# Nanobody design against a fibronectin type III domain-containing protein

The target is a fibronectin type III domain-containing protein from Lactobacillales.

Target sequence: MLHPAKPQNVTGVINGDGSVTINWDKVEGALAYLTHYGDANQGAPSELKYMGYSETNSWTLAAENVPELQTGDFIIVTVQTYNIKAPSDIATEVEKAAYLHDGPFTGSAWSTAVTLTKE

Starting nanobody, numbered sequentially along its chain: QVQLVETGGGLVQPGGSLRLSCTASGFKVRYAKMYWVRQAPGKGLEWLSEIYPDLGITSYADSVKGRFTISRDNAKNTLYLQMNSLQPDDTAVYFCAKSIFKSPGGPSYSDYWGQGTQVTVSS

In silico complex, binder last:
């Protein structure tokens, strides 16, 4: 089975309330997306140990889940596609991401990372 | 709330068998990566076996491969460890566990574990 293409035009902002919003171009055949992000100032993709989940081409990380950021800190986010959704009866976004990550499914390569700096 | 309750431990003679059960609540075992670990007296934790979501791909530590079998019953929401050819070295408290992914703003828990069940192998 093939996976959908990796996402393109990944952009994002750190919102005024401290939340993070990421957008990308909708990918044909993608039914779900995993986001990958790490602690503040992680500089390498391999250090992006946290995950999020979206069934659309946008994702918002609530402020309480954003790593602690001081002025000049940054967060790095990547996105990948899957051609399957996590089951709707999984209670949390993080557990939906874990299901796709650990299950017998193949995701796309990760997108080019977006780097968001706290100003 | 996630809970895991191990049962089925006890005293068994060398060469014997036991089946441990781990009844889960607060999540579906089918959708989680779960594993068994044990702690022998005076020793650290030893990972034994894990099972992956959905298709249920399994893996085993070399020390138990061929003797132990991890499985689950999705309808009963229960994880099992069938232990055969038990030896005194297998004496330990056995725990089942559910893997989690961490979130910076989420609970600062490690993986969820049960309370453990004692297995004693002696003549």
């Amino acid at each position: 089975m093939l996976h959908p293409a990796k996402p393109q035009n990944v952009t994002g902002v750190i919102n005024g309330d401290g939340s993070v919003t990421i957008n990308w171009d909708k990918v044909e055949g993608a039914l779900a997306y995993l986001t990958h992000y790490g602690d503040a100032n992680q500089g390498a993709p391999s250090e992006l140990k946290y995950m999020g989940y979206s069934e659309t081409n946008s994702w918002t990380l609530a402020a309480e889940n954003v790593p602690e950021l001081q002025t000049g800190d940054f967060i790095i986010v990547t996105v990948q596609t899957y051609n399957i959704k996590a089951p709707s009866d999984i209670a949390t976004e993080v557990e939906k991401a874990a299901y796709l990550h650990d299950g017998p499914f193949t995701g796309s390569a990760w997108s080019t990372a977006v780097t968001l700096t706290k100003e | 709330q996630v809970q895991l309750v191990e049962t089925g431990g006890g005293l068994v003679q060398p060469g014997g068998s036991l089946r441990l059960s781990c009844t889960a609540s607060g999540f579906k075992v089918r959708y989680a990566k779960m594993y068994w670990v044990r702690q022998a007296p005076g020793k650290g934790l030893e990972w034994l076996s894990e099972i992956y979501p959905d298709l249920g791909i399994t893996s085993y530590a070399d020390s138990v491969k061929g003797r132990f079998t991890i499985s689950r019953d999705n309808a009963k929401n229960t994880l099992y460890l069938q232990m055969n050819s038990l030896q005194p070295d297998d004496t330990a408290v056995y725990f089942c566990a559910k893997s989690i992914f961490k979130s910076p703003g989420g609970p600062s828990y490690s993986d969820y574990w049960g309370q453990g069940t004692q297995v004693t192998v002696s003549s």

All structures and binding effects described here are computed predictions, and none has been measured.

## P53N+F101L

The first variant replaces the binder's P53 in CDR2 with asparagine and F101 in CDR3 with leucine. The starting design cannot be placed reliably on the target, so neither residue has assignable contacts. The pair is predicted to diminish binding. The variant's placement is also uncertain, leaving no structural explanation, and the starting design remains the parent.

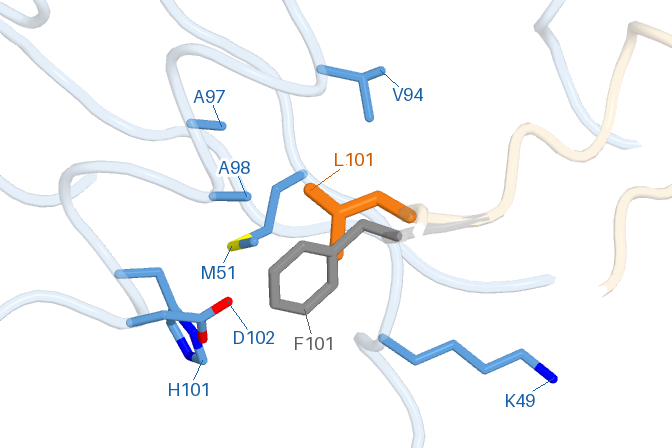
F101L is shown with the old side chain in gray, the new one in orange, and target residues including M51, A98, H101 and D102 in blue. These views use one predicted model apiece and draw its polar contacts as dashes; the text follows the consensus of the predictions, so the two can differ.

## Y52I+S108Y

Y52 in CDR2 becomes isoleucine and S108 in CDR3 becomes tyrosine, again with no known prior contacts. This variant is a better predicted binder and becomes the parent. It adopts a defined pose, with I52 against target P104 and Y108 grazing target K49. Isoleucine may fit beside that proline more easily than tyrosine, but neither replacement can take the credit alone.

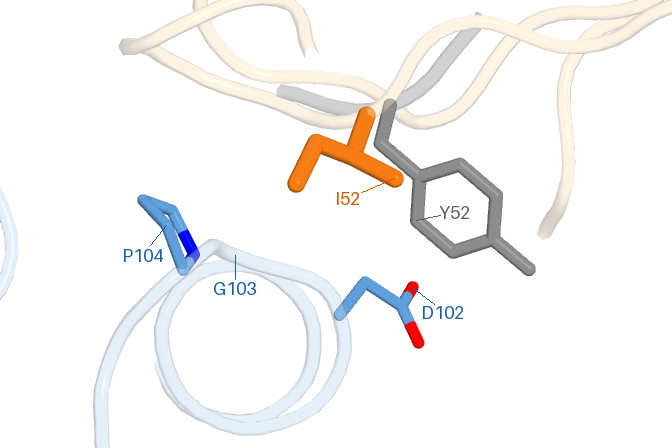
Y52I is shown beside target D102, G103 and P104.

## D54G

Glycine replaces D54 in CDR2, which hydrogen-bonds to target Y99 and rests against both Y99 and F105. The replacement is predicted to be severely damaging and is dropped. No reliable pose remains, probably because glycine has no side chain to supply those contacts and also loosens the loop.

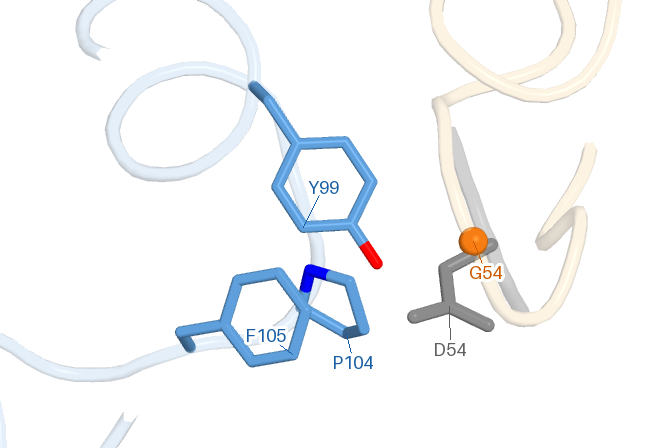
D54G is shown with target Y99, P104 and F105.

## I52K+Y108G

I52, which lies against target P104, becomes lysine, while Y108, which brushes target K49, becomes glycine. The pair is predicted to be tolerated, with essentially no change, so the parent stays. K52 lightly touches target D102, and G108 makes no lasting contact. Elsewhere, binder D54 gains packing against target P104, while binder Y31 loses its hydrogen bond to target D89. These shifts may offset each other.

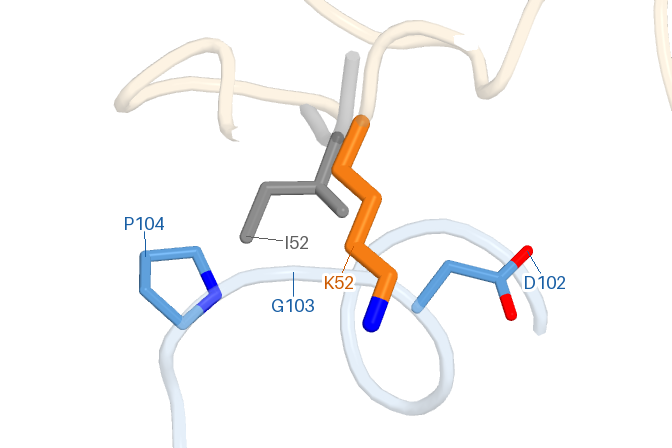
I52K is shown with target D102, G103 and P104.

## Y31R+I57M

Arginine replaces Y31 in CDR1, which nestles among target P87, D89, I90 and Y99 and hydrogen-bonds to D89. Methionine replaces I57 in CDR2, which only skims target P104. The variant is predicted to bind far more weakly and is discarded. It has no dependable pose. Losing the well-packed tyrosine is the likelier cause, although the two effects are not separated.

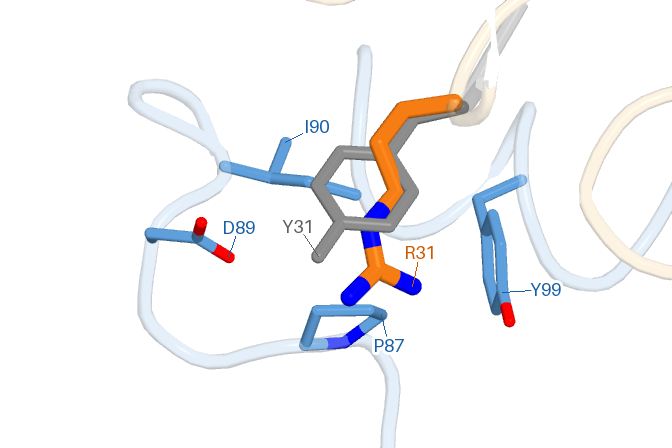
Y31R, laid onto the parent's pose, is shown with target P87, D89, I90 and Y99.

## D54R

D54, the partner of target Y99 and F105, now becomes arginine. This is predicted to diminish binding sharply, and the aspartate stays. The variant cannot be placed with confidence. Together with D54G, it suggests that the site suits a short hydrogen-bond acceptor, a role that a long, positive side chain cannot fill.

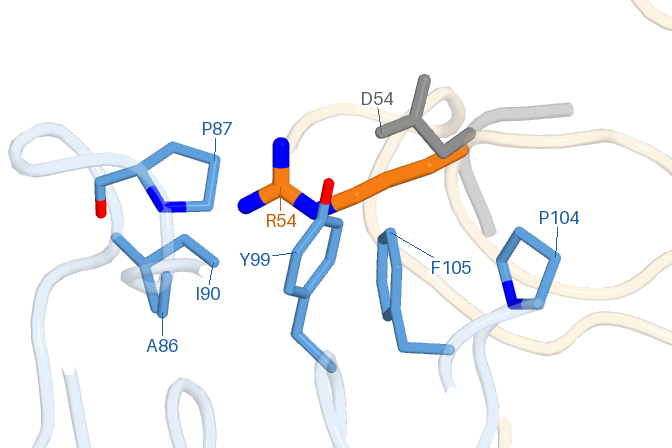
D54R, laid onto the parent's pose, is shown with target residues including Y99, P104 and F105.

## P53G

Glycine replaces P53, whose ring sits against target Y99, D102 and G103. The variant is a much poorer predicted binder and is set aside. Its pose becomes uncertain. Proline offers both a packing surface and a constrained backbone, so it may also hold the neighboring D54 in position.

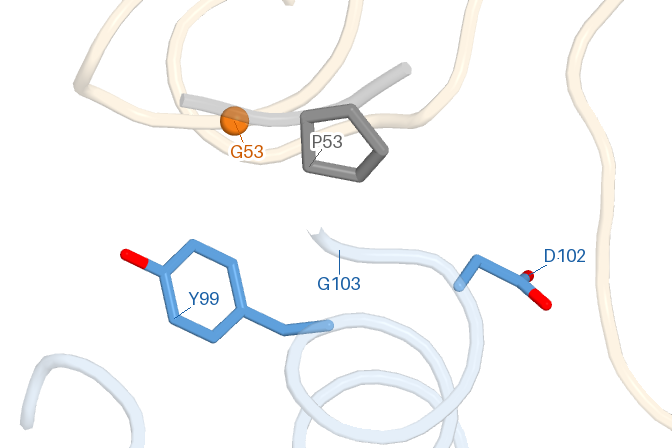
P53G is shown with target Y99, D102 and G103.

## K102P

K102 in CDR3, which leans on Y50 in a target strand, becomes proline. The replacement is predicted to boost binding greatly and is carried into the parent. P102 keeps the Y50 contact, while in CDR2, I52 gains packing against target G103 and D54 against target P104. Proline plausibly stiffens CDR3 in a shape that seats the whole binder better. Removing a positive charge near target K49 may also help.

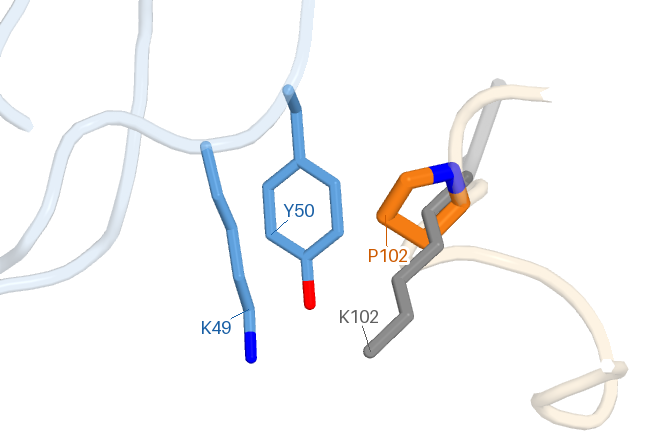
K102P is shown beside target K49 and Y50.

## P104I

The binder's own P104, in CDR3, contacts target Y37, Y50, N65 and P67, and here becomes isoleucine. The variant is predicted to bind more weakly, so the proline stays. I104 keeps the contacts with Y50, N65 and P67 but loses Y37. Proline rings often pack well against aromatic rings, and a branched side chain probably matches this surface less closely.

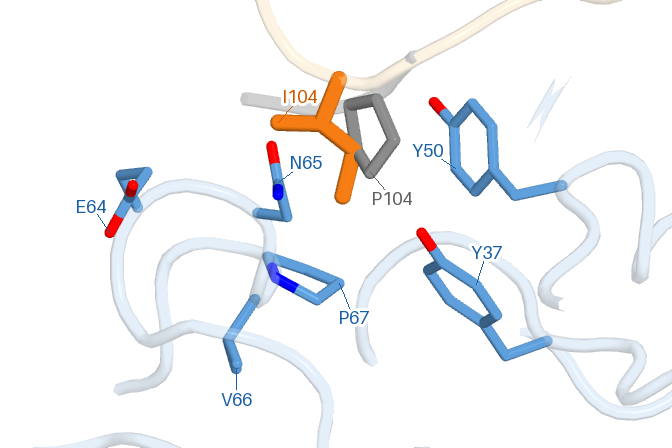
Binder P104I is shown with target residues including Y37, Y50, N65 and P67.

## P102W+Y108I

Tryptophan replaces P102, which rests on target Y50, and isoleucine replaces Y108, which has no persistent contact in this parent. The pair is predicted to be highly damaging and is not kept. W102 still meets Y50 and I108 remains unengaged, so the contacts do not explain the loss. Giving up proline's backbone constraint is one possibility.

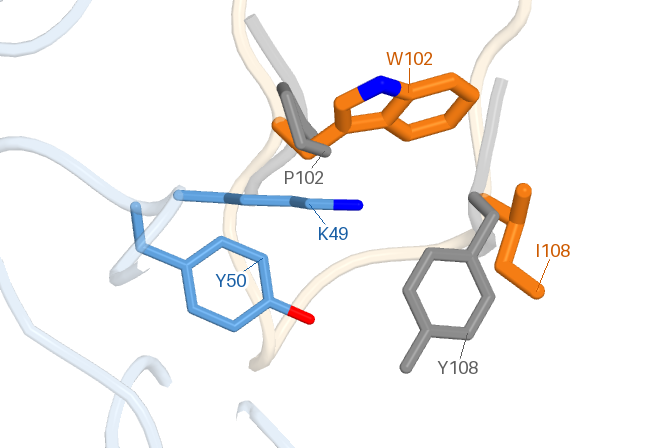
P102W+Y108I is shown with target K49 and Y50.

## S103G

S103, between the CDR3 prolines and only lightly touching target Y50, becomes glycine. The variant is predicted to bind much more weakly, and the parent is unchanged. G103 still grazes Y50 and also brushes target V94, so lost contacts are no explanation. Glycine's flexibility may unsettle the segment that presents both prolines.

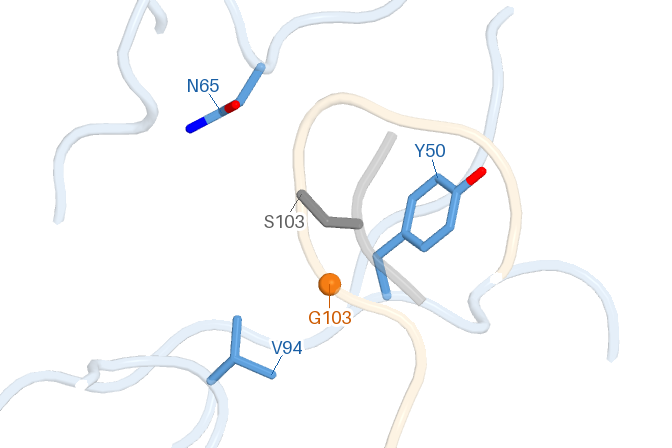
S103G is shown with target Y50, N65 and V94.

## I52F+L55T

In CDR2, I52 becomes phenylalanine and L55 becomes threonine. Both original residues press against target P104, and I52 also meets target G103. The result is a far poorer predicted binder, which is dropped. No trustworthy pose emerges. An aromatic ring may crowd position 52, as the starting tyrosine perhaps does, or the smaller, polar threonine may fail to replace leucine's packing.

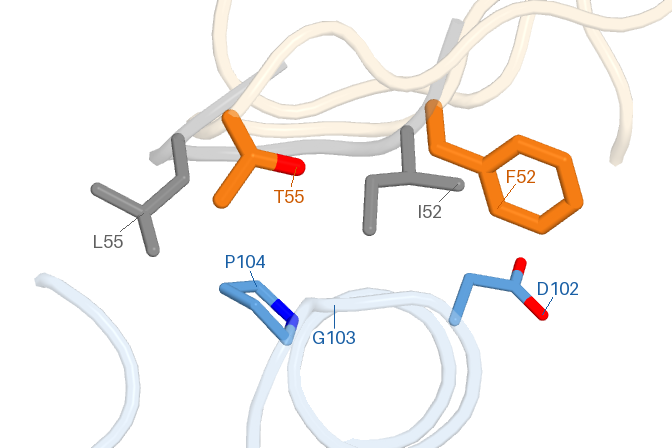
I52F+L55T is shown with target D102, G103 and P104.

## P53G in the K102P parent

Glycine again replaces P53, which still contacts target Y99, D102 and G103. This is predicted to be strongly damaging, and the proline is retained. The defined pose is lost once more, suggesting that the altered CDR3 cannot compensate for a disrupted CDR2.

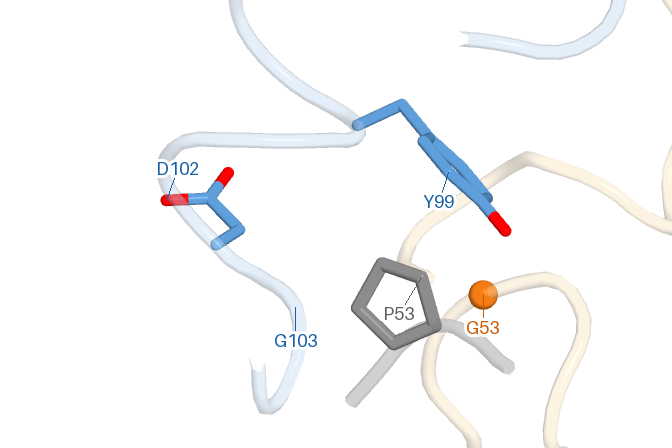
P53G is shown beside target Y99, D102 and G103.

## Y31D+Y108R

Aspartate replaces Y31, which lies against target P87, D89, I90 and Y99 and hydrogen-bonds to D89. Arginine replaces the unengaged Y108. The pair is predicted to diminish binding greatly and is discarded. The variant has no reliable placement. As with Y31R+I57M, losing the tyrosine is a likely cause, and aspartate might also repel target D89, though R108 could contribute.

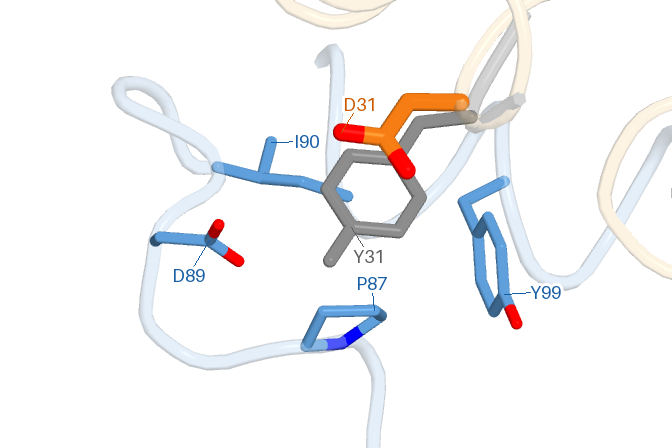
Y31D, laid onto the parent's pose, is shown with target P87, D89, I90 and Y99.

## D54G in the K102P parent

Glycine replaces D54, which now touches target P104 as well as Y99 and F105 and still hydrogen-bonds to Y99. The variant is predicted to bind far more weakly and is not kept. Its pose is again unresolved, supporting the idea that this aspartate anchors CDR2 in either parent.

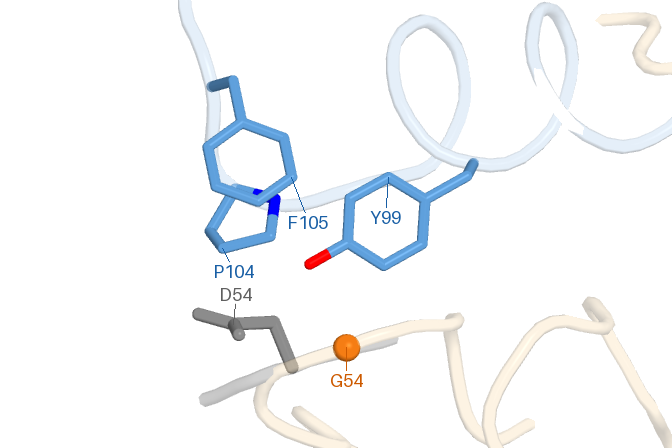
D54G is shown beside target Y99, P104 and F105.

## S99K

S99 in CDR3, which has no consistent target contact, becomes lysine. The replacement is predicted to be advantageous and is carried forward. K99 forms a salt bridge with D102 in a target helix. Its long, positive side chain probably helps by reaching a carboxylate that serine is too short to engage.

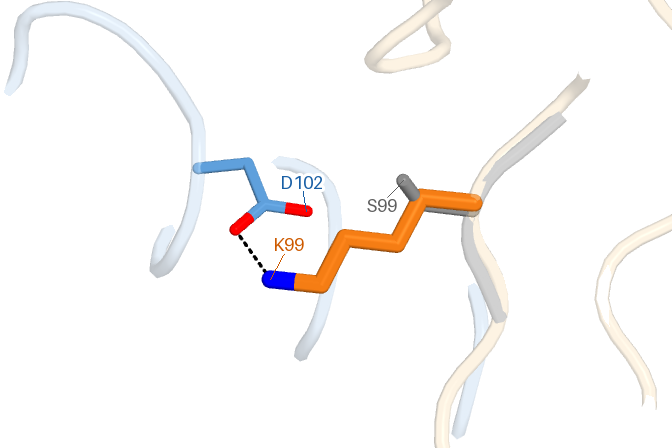
S99K is shown with target D102.

## The final design: Y52I+S99K+K102P+S108Y

The best design overall is predicted to bind far more tightly than the starting nanobody, and its interface is modelled with confidence.

Final sequence: QVQLVETGGGLVQPGGSLRLSCTASGFKVRYAKMYWVRQAPGKGLEWLSEIIPDLGITSYADSVKGRFTISRDNAKNTLYLQMNSLQPDDTAVYFCAKKIFPSPGGPYYSDYWGQGTQVTVSS

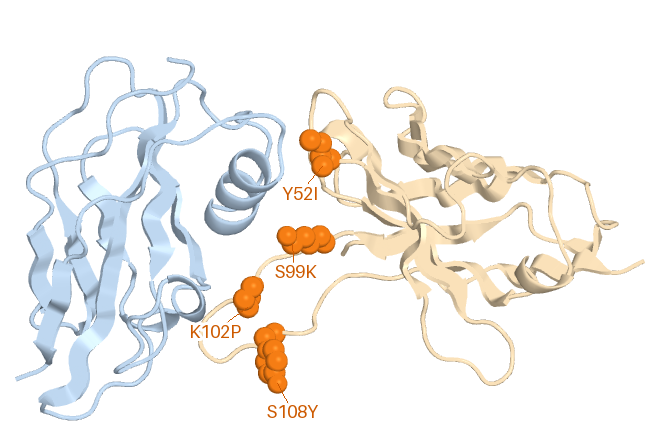
The final complex is shown with the target in pale blue, the binder in pale orange, and side chains that differ from the start as orange spheres.

## What this target wants from a binder

The predictions favor a compact CDR2 fitted against the target stretch from Y99 to F105. Binder P53 supplies rigid packing, D54 a short hydrogen-bonding side chain, and I52 and L55 aliphatic surfaces against target P104, although lysine at 52 is tolerated alongside Y108G. In CDR1, they favor keeping Y31 against target P87, D89, I90 and Y99, on evidence from paired replacements only.

In CDR3, the favored segment is P102, S103 and P104, which presents both prolines to target Y50. Binder F101 lies against target M51, A98, H101 and D102, while position 108 contributes little direct contact.

Binder lysines meet the target's acidic residues: K28 pairs with D89, K98 with E95 and K99 with D102, though only K99 is tested directly. The predictions disfavor glycine at binder positions 53, 54 and 103, arginine at 54 and isoleucine at 104. Less certainly, since they occur only in pairs, charged residues at 31 and large aromatic rings at 52 or 102 are also best avoided.